The starting design is an antibody Fv set against the strands and loops of the PH domain of human pleckstrin homology domain-containing family B member 1. All structures and binding effects described here are computed, not measured.

Target: ALVRGGWLWRQSSILRRWKRNWFALWLDGTLGYYHDETAQDEEDRVLIHFNVRDIKIGPECHDVQPPEGRSRDGLLTVNLREGGRLHLCAETKDDALAWKTALLEANS

Starting design: VH: EVQLVQSGAEVKKPGSSVKVSCKASGGNFSRYVISWVRQAPGQGLEWMGGINLDEGGANYAQKFQGRVTITADESTSTAYMELSSLRSEDTAVYYCARLRTGKNSVPSWGQGTLVTVSS VL: NFMLTQPHSVSESPGKTVTISCTRSSGHIAVSYIYWYQQRPGSAPTTVIYRDNKRPSGVPDRFSGSIDSSSNSASLTISGLKTEDEADYYCQSIQILLLLEVFGGGTKLTVL

Predicted complex (target, then binder):
Amino acid sequence: ALVRGGWLWRQSSILRRWKRNWFALWLDGTLGYYHDETAQDEEDRVLIHFNVRDIKIGPECHDVQPPEGRSRDGLLTVNLREGGRLHLCAETKDDALAWKTALLEANS
Amino acid sequence: EVQLVQSGAEVKKPGSSVKVSCKASGGNFSRYVISWVRQAPGQGLEWMGGINLDEGGANYAQKFQGRVTITADESTSTAYMELSSLRSEDTAVYYCARLRTGKNSVPSWGQGTLVTVSS
Amino acid sequence: NFMLTQPHSVSESPGKTVTISCTRSSGHIAVSYIYWYQQRPGSAPTTVIYRDNKRPSGVPDRFSGSIDSSSNSASLTISGLKTEDEADYYCQSIQILLLLEVFGGGTKLTVL
């Protein structure tokens, strides 16, 4: 069952380019990202349950710039216990906060 | 299904370089993740590095950082792995594996390329 | 980084069931997908399980994969063993987002 779904900008891991993906947080504590909202073409998934160290939003996000034309307020960085990170950007600060809240709830 | 065909066996001298190719057919190459894995005689599988064409970059295992370069040519749907400063312990079968083709990403493996390093 | 530990060898009789373990040394087993490969002598590996528990087309349903968070391990189970199942089996942790891949050491399955 879907807990939260929506489009987010995601920064690629190696070349740091911004891409749009459909993100889906599932009730089982997994966060998948997909080519579109049909959720048919999973690029990858991230286990959220017991795997989030912390989540930064907006000005807390260091070493990252938002996509061209986007506010820093929408930035969202998910730091994983395994040492990786997801750099994301939501449309608005409120949307970024809603994602942070949902992810922290799924972590526990 | 996606097929991966690798270049032929090579015999190299210590200190030289080898470049192995991996040509993919089928699917959307620009969305592939190509992984390079080697297997020395009698040994297990060892990941060397890979390239994520959707993300536009390569990453390498620490052991091989500085000696391995992984590239791709989208126009020919071919990935390459180049290993430099070859030593006898680099004698192995080198495999490419494709990890992602979109939906239901079942890894598929190339046939392997034997690289023998001897004087 | 972490290691994936497999038994060096396992054996069992035709018709029986064998389970090959793949234990993660640090971090949680479930943070990445687990893949299982079969390799016969002189051949390239082939995929028998992908994304923890899914079978590729053409792989018999007597092959199954599972994840056990309490033991921090993945398992490949082969029921109704056949002599053709005799091979080396490798587990692999793959997280495509992070481009991180780790292989287990491999398990030689003998069917007596």

Binder residues carry H: or L: for the heavy or light chain and are numbered sequentially along each; target residues have no prefix. Salt bridges join H:Arg31 to Asp41, H:Asp54 to Lys19, H:Glu55 to Arg10, L:Arg51 to Glu42 and L:Asp52 to Arg45. In CDR-L3, L:Leu97 rests against Leu86 and L:Leu98 against Gly84.

Following H:Asp54His, H:Arg100Phe and L:Leu99Ile in round 1, the complex shows impaired predicted binding. The variant cannot be placed reliably, so its contacts are unknown. Histidine removes the charge paired with Lys19, and phenylalanine cannot make arginine's hydrogen bond to the Glu43 backbone; either loss could contribute.

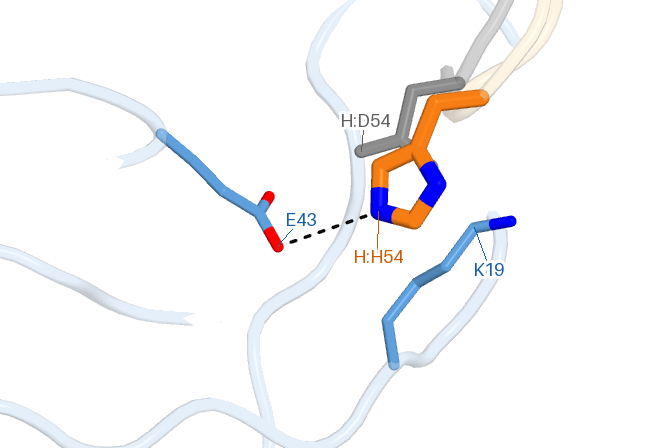
H:Asp54His is shown near Lys19 and Glu43, with the old side chain gray, the new one orange and target residues blue. The close-ups each come from a single predicted structure, whose polar contacts are dashed; the text goes by what most predictions agree on, which may be fewer bonds.

In round 2, the predicted consequence of H:Ala58Val and L:His28Ala is weakened binding. H:Ala58 only grazes Ile14, L:His28 has no steady partner, and the variant's placement is uncertain, so contacts do not explain the result.

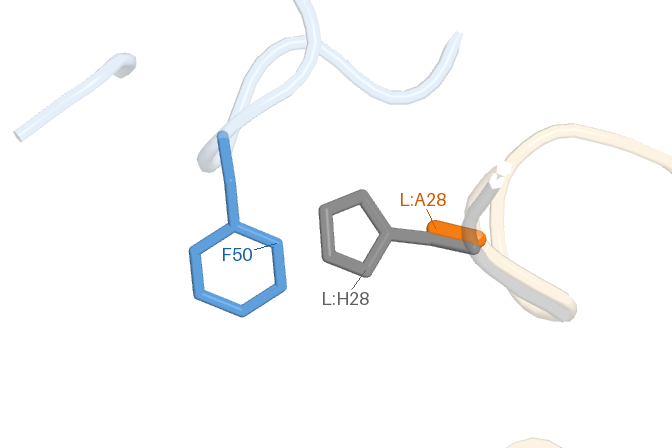
L:His28Ala is overlaid on the reference pose near Phe50.

Round 3's pairing of H:Glu55Asp and H:Lys103Pro is modelled as affinity-reducing. No dependable pose emerges. The shorter aspartate may fit less well among Arg10, Ser12 and Ser13, while proline restricts a backbone that hydrogen-bonds to Asp41 and removes its amide hydrogen.

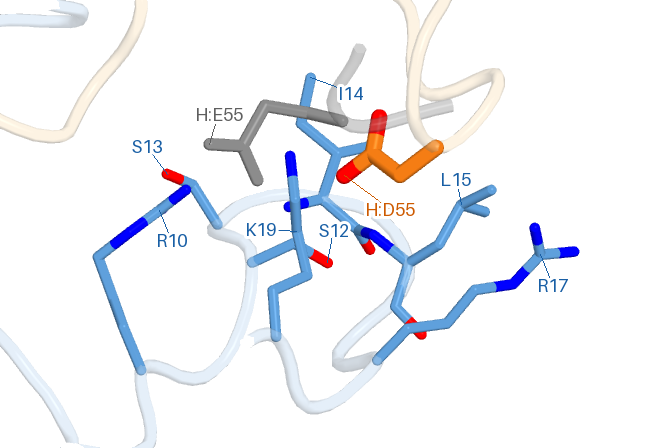
H:Glu55Asp is overlaid on the reference pose beside Arg10, Ser12 and Ser13.

The round 4 variant, L:Gln95Ser with L:Leu98Phe, is expected to bind far more strongly than the reference. Where leucine meets only Gly84, phenylalanine spreads across Leu80, Gly84 and Arg85. L:Ser95 merely brushes Asp44, while H:Asn59 gains packing against Ile14 and L:Ile96 against Asp44. Broader burial by the ring is the likeliest cause, though the substitutions are not separated. Both carry forward.

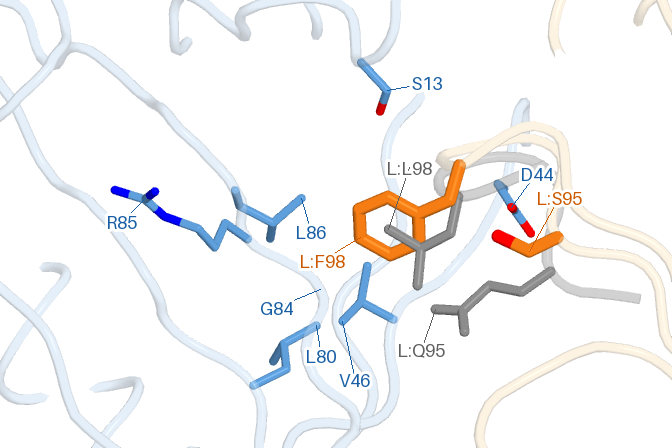
L:Leu98Phe and L:Gln95Ser appear with Asp44, Leu80, Gly84 and Arg85.

With H:Gly102Ala and L:Gly27Ser in round 5, computed affinity decreases sharply. The alanine gains contact with His35 and the serine grazes Glu82, which does not explain the loss. One possibility is that CDR-H3 needs glycine's backbone freedom.

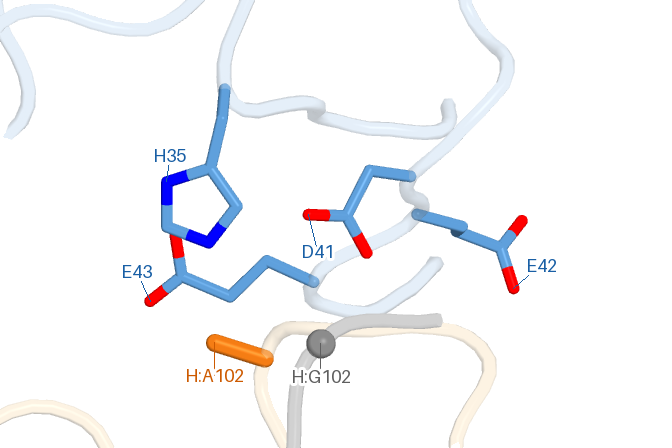
H:Gly102Ala is shown with His35, Asp41, Glu42 and Glu43.

After L:Asp52Asn, L:Ile96Val and L:Phe98Tyr in round 6, modelled binding is severely impaired. Without a trustworthy pose, the causes are conjecture: asparagine cancels the charge facing Arg45, valine offers Asp44 less surface, and tyrosine brings a hydroxyl to the ring lying against Leu80.

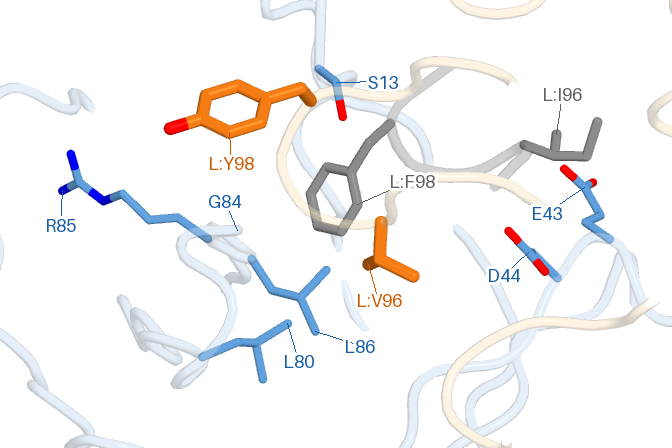
L:Phe98Tyr and L:Ile96Val are overlaid on the reference pose near Asp44, Leu80, Gly84 and Arg85.

The predicted result of H:Arg100Lys, L:Ser32Asp and L:Tyr33Phe in round 7 is roughly preserved binding, and the reference stays. L:Phe33 loses tyrosine's hydrogen bond to Glu42 but still lies against Arg45, suggesting that the hydroxyl is dispensable. The other two positions make little or no contact in either model.

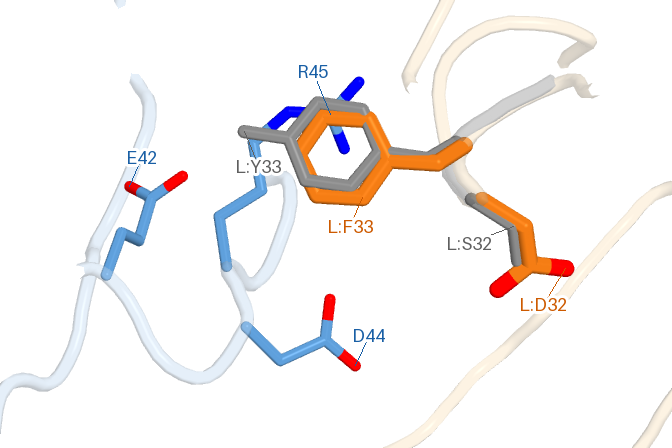
L:Tyr33Phe and L:Ser32Asp appear beside Glu42, Asp44 and Arg45.

In round 8, L:His28Trp, L:Ala30Gln and L:Phe98His together are computed to be strongly affinity-reducing. In the reference, L:His28 leans on Leu47 and the L:Ala30 backbone bonds to Arg45. Larger residues may crowd this loop, and histidine is a more polar cover for Leu80, but the variant's pose is too uncertain to tell.

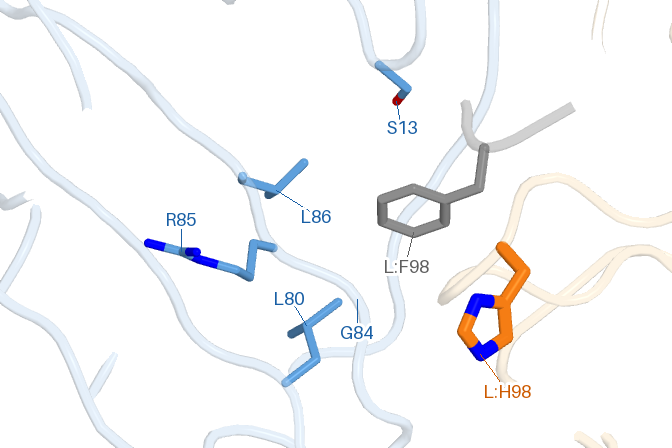
L:Phe98His is overlaid on the reference pose by Leu80, Gly84 and Arg85.

Round 9's variant, H:Asp54Gln with L:Ile96Tyr, is expected to bind much more weakly than the reference. Glutamine gives up the Lys19 salt bridge and backbone hydrogen bond. L:Tyr96 bonds to the target's Tyr33 and reaches Val46, Leu80 and Leu86, yet backbone bonds to Asp41, Asp44 and Arg45 disappear. The added packing apparently cannot repay these losses.

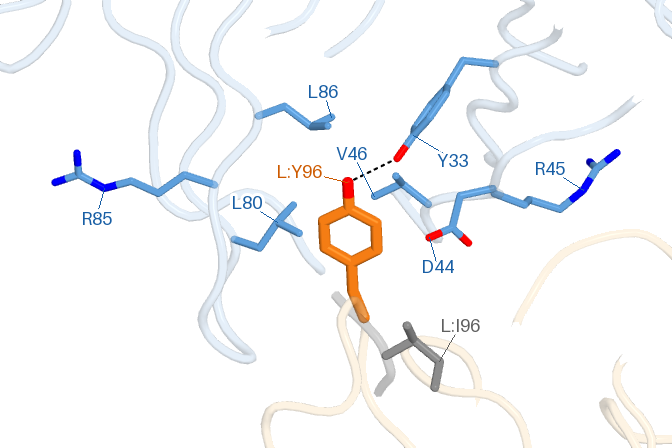
L:Ile96Tyr is shown among Tyr33, Asp44, Val46 and Leu86, with the old binder laid onto the new pose.

With H:Lys103Thr alone in round 10, predicted affinity increases. This CDR-H3 position trades a backbone hydrogen bond to Asp41 for packing against it. H:Arg100 now engages Glu42 and Glu43, and the L:Val31 backbone bonds to Arg45. A short, branched residue may seat the loop better than flexible lysine, even beside acids. The variant becomes the reference.

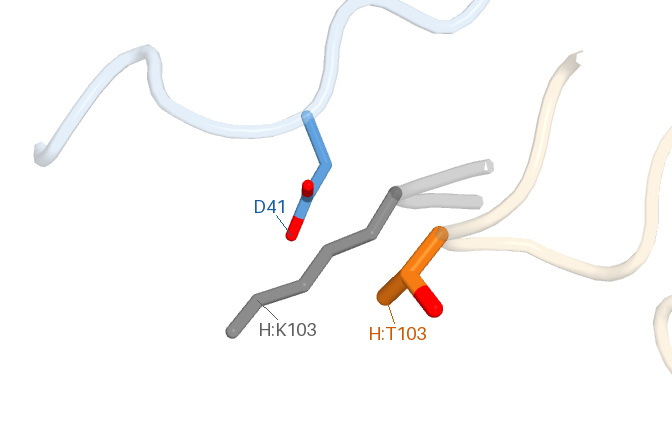
H:Lys103Thr is shown beside Asp41.

Following H:Ala58Tyr, L:Asp52Glu and L:Leu97Ile in round 11, the complex shows greatly impaired modelled binding. Glutamate keeps the Arg45 salt bridge and tyrosine only skims Ile14, although H:Asn59 loses its contact there. Isoleucine retains the backbone bonds to Ser13 and Asp44 but leaves Val46 and Leu86, so leucine's branching may suit that hydrophobic patch better.

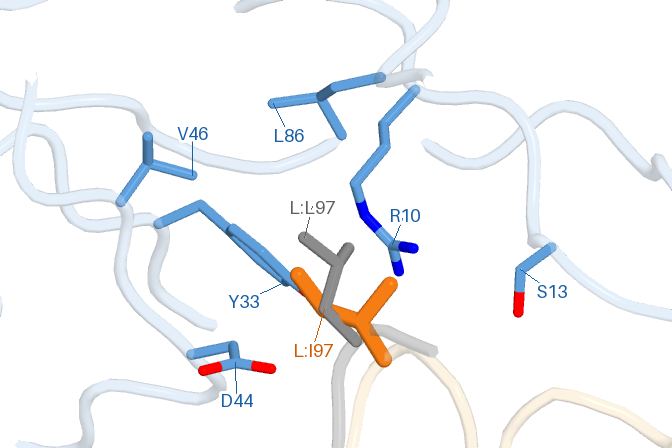
L:Leu97Ile appears with Ser13, Tyr33, Asp44, Val46 and Leu86.

In round 12, the computed consequence of H:Thr101Ile, H:Pro107Arg and L:Val31Thr is strengthened binding. H:Ile101 gains packing against Glu43, and L:Thr31, with its added hydroxyl, exchanges a backbone bond to Arg45 for hydrogen bonding and packing with Glu82. H:Arg107 has no steady partner. Salt bridges form from H:Arg31 and H:Arg100 to Asp41 and from H:Glu55 to Lys19, while H:Arg100 releases Glu42 and Glu43. Credit cannot be divided, and all three substitutions carry forward.

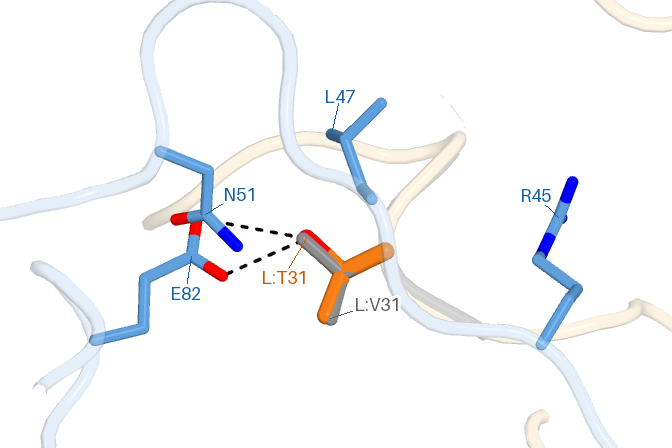
L:Val31Thr is shown with Arg45, Leu47, Asn51 and Glu82.

Round 13's L:Gly27Lys is predicted to be about affinity-neutral and is not kept. Lysine lies along Glu82 and bonds to its backbone, where glycine hardly reaches. The cost of ordering a long side chain may offset those contacts.

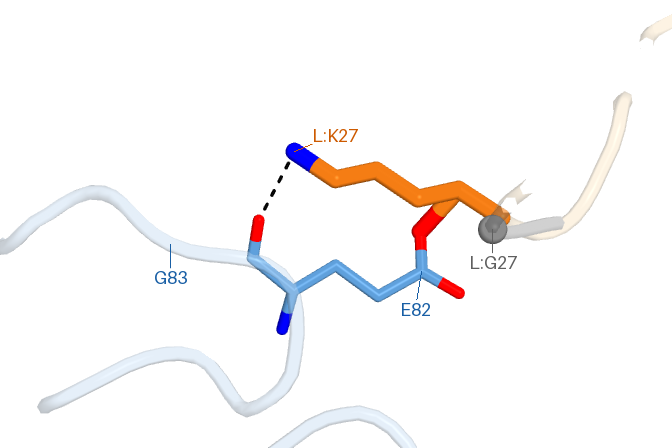
L:Gly27Lys appears beside Glu82 and Gly83.

The round 14 variant, L:His28Asn with L:Phe98Gly, is expected to bind far more weakly than the reference. Asparagine keeps the backbone bond to Glu82 but shifts from Leu47 to Phe50. Glycine abandons Leu80, Gly84 and Arg85, probably the greater loss, and H:Glu55 also loses its salt bridges.

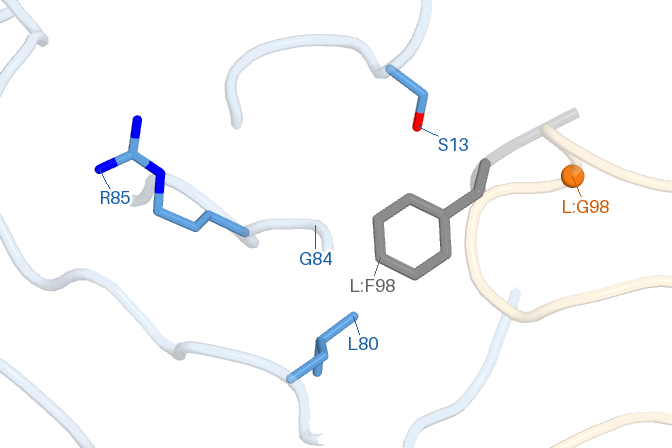
L:Phe98Gly is shown with Ser13, Leu80, Gly84 and Arg85.

With H:Glu55Asp, H:Ala58Trp and L:Ala30Val in round 15, modelled affinity decreases. Aspartate holds Arg10 but no longer reaches Lys19. Tryptophan adds packing against Ile14 and Leu15, and valine against Leu47, while H:Asn59 leaves Ile14 and L:Leu97 loses its bond to Ser13. As in round 3, the shorter acid may contribute.

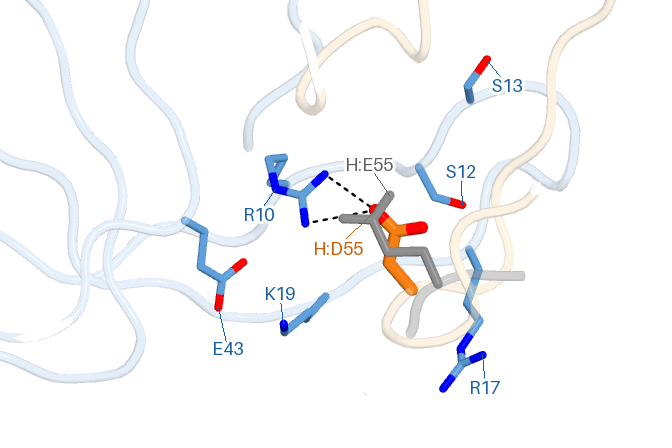
H:Glu55Asp appears among Arg10, Ser12, Ser13 and Lys19.

The best design is that of round 12, carrying H:Thr101Ile, H:Lys103Thr, H:Pro107Arg, L:Val31Thr, L:Gln95Ser and L:Leu98Phe. It is predicted to bind far better than the start, with a confidently modelled interface.

Final design: VH: EVQLVQSGAEVKKPGSSVKVSCKASGGNFSRYVISWVRQAPGQGLEWMGGINLDEGGANYAQKFQGRVTITADESTSTAYMELSSLRSEDTAVYYCARLRIGTNSVRSWGQGTLVTVSS VL: NFMLTQPHSVSESPGKTVTISCTRSSGHIATSYIYWYQQRPGSAPTTVIYRDNKRPSGVPDRFSGSIDSSSNSASLTISGLKTEDEADYYCQSISILFLLEVFGGGTKLTVL

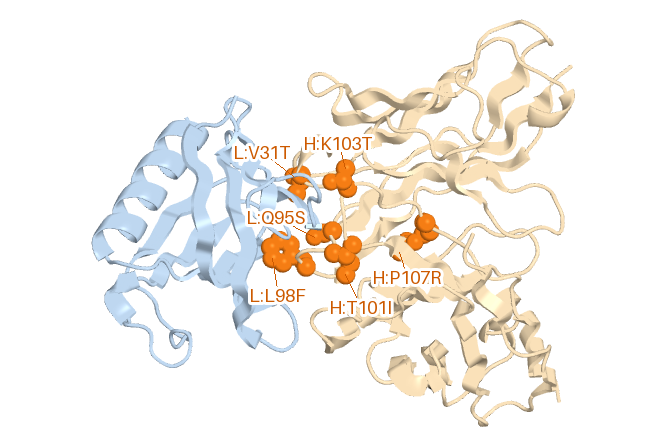
The final complex shows the target in pale blue and the binder in pale orange, with side chains that differ from the start as orange spheres.

The predictions favor a closely fitted hydrophobic CDR-L3: phenylalanine at L:98 over Leu80, Gly84 and Arg85, leucine at L:97 against Tyr33 and Leu86, and isoleucine at L:96 along Asp44. Around it they favor matched charges, with H:Asp54 and the longer H:Glu55 facing Lys19 and Arg10, L:Asp52 facing Arg45, and binder arginines facing Asp41 and Glu42. Threonine suits H:103, the only gain traced to a single substitution; threonine at L:31 and isoleucine at H:101 are supported only as part of a group.

The cautions likewise come from combined substitutions. The predictions argue against a more polar or missing ring at L:98, neutralizing or shortening the interface acids, enlarging H:Ala58 or H:Gly102, and adding bulk that gains packing at the expense of existing salt bridges and backbone hydrogen bonds.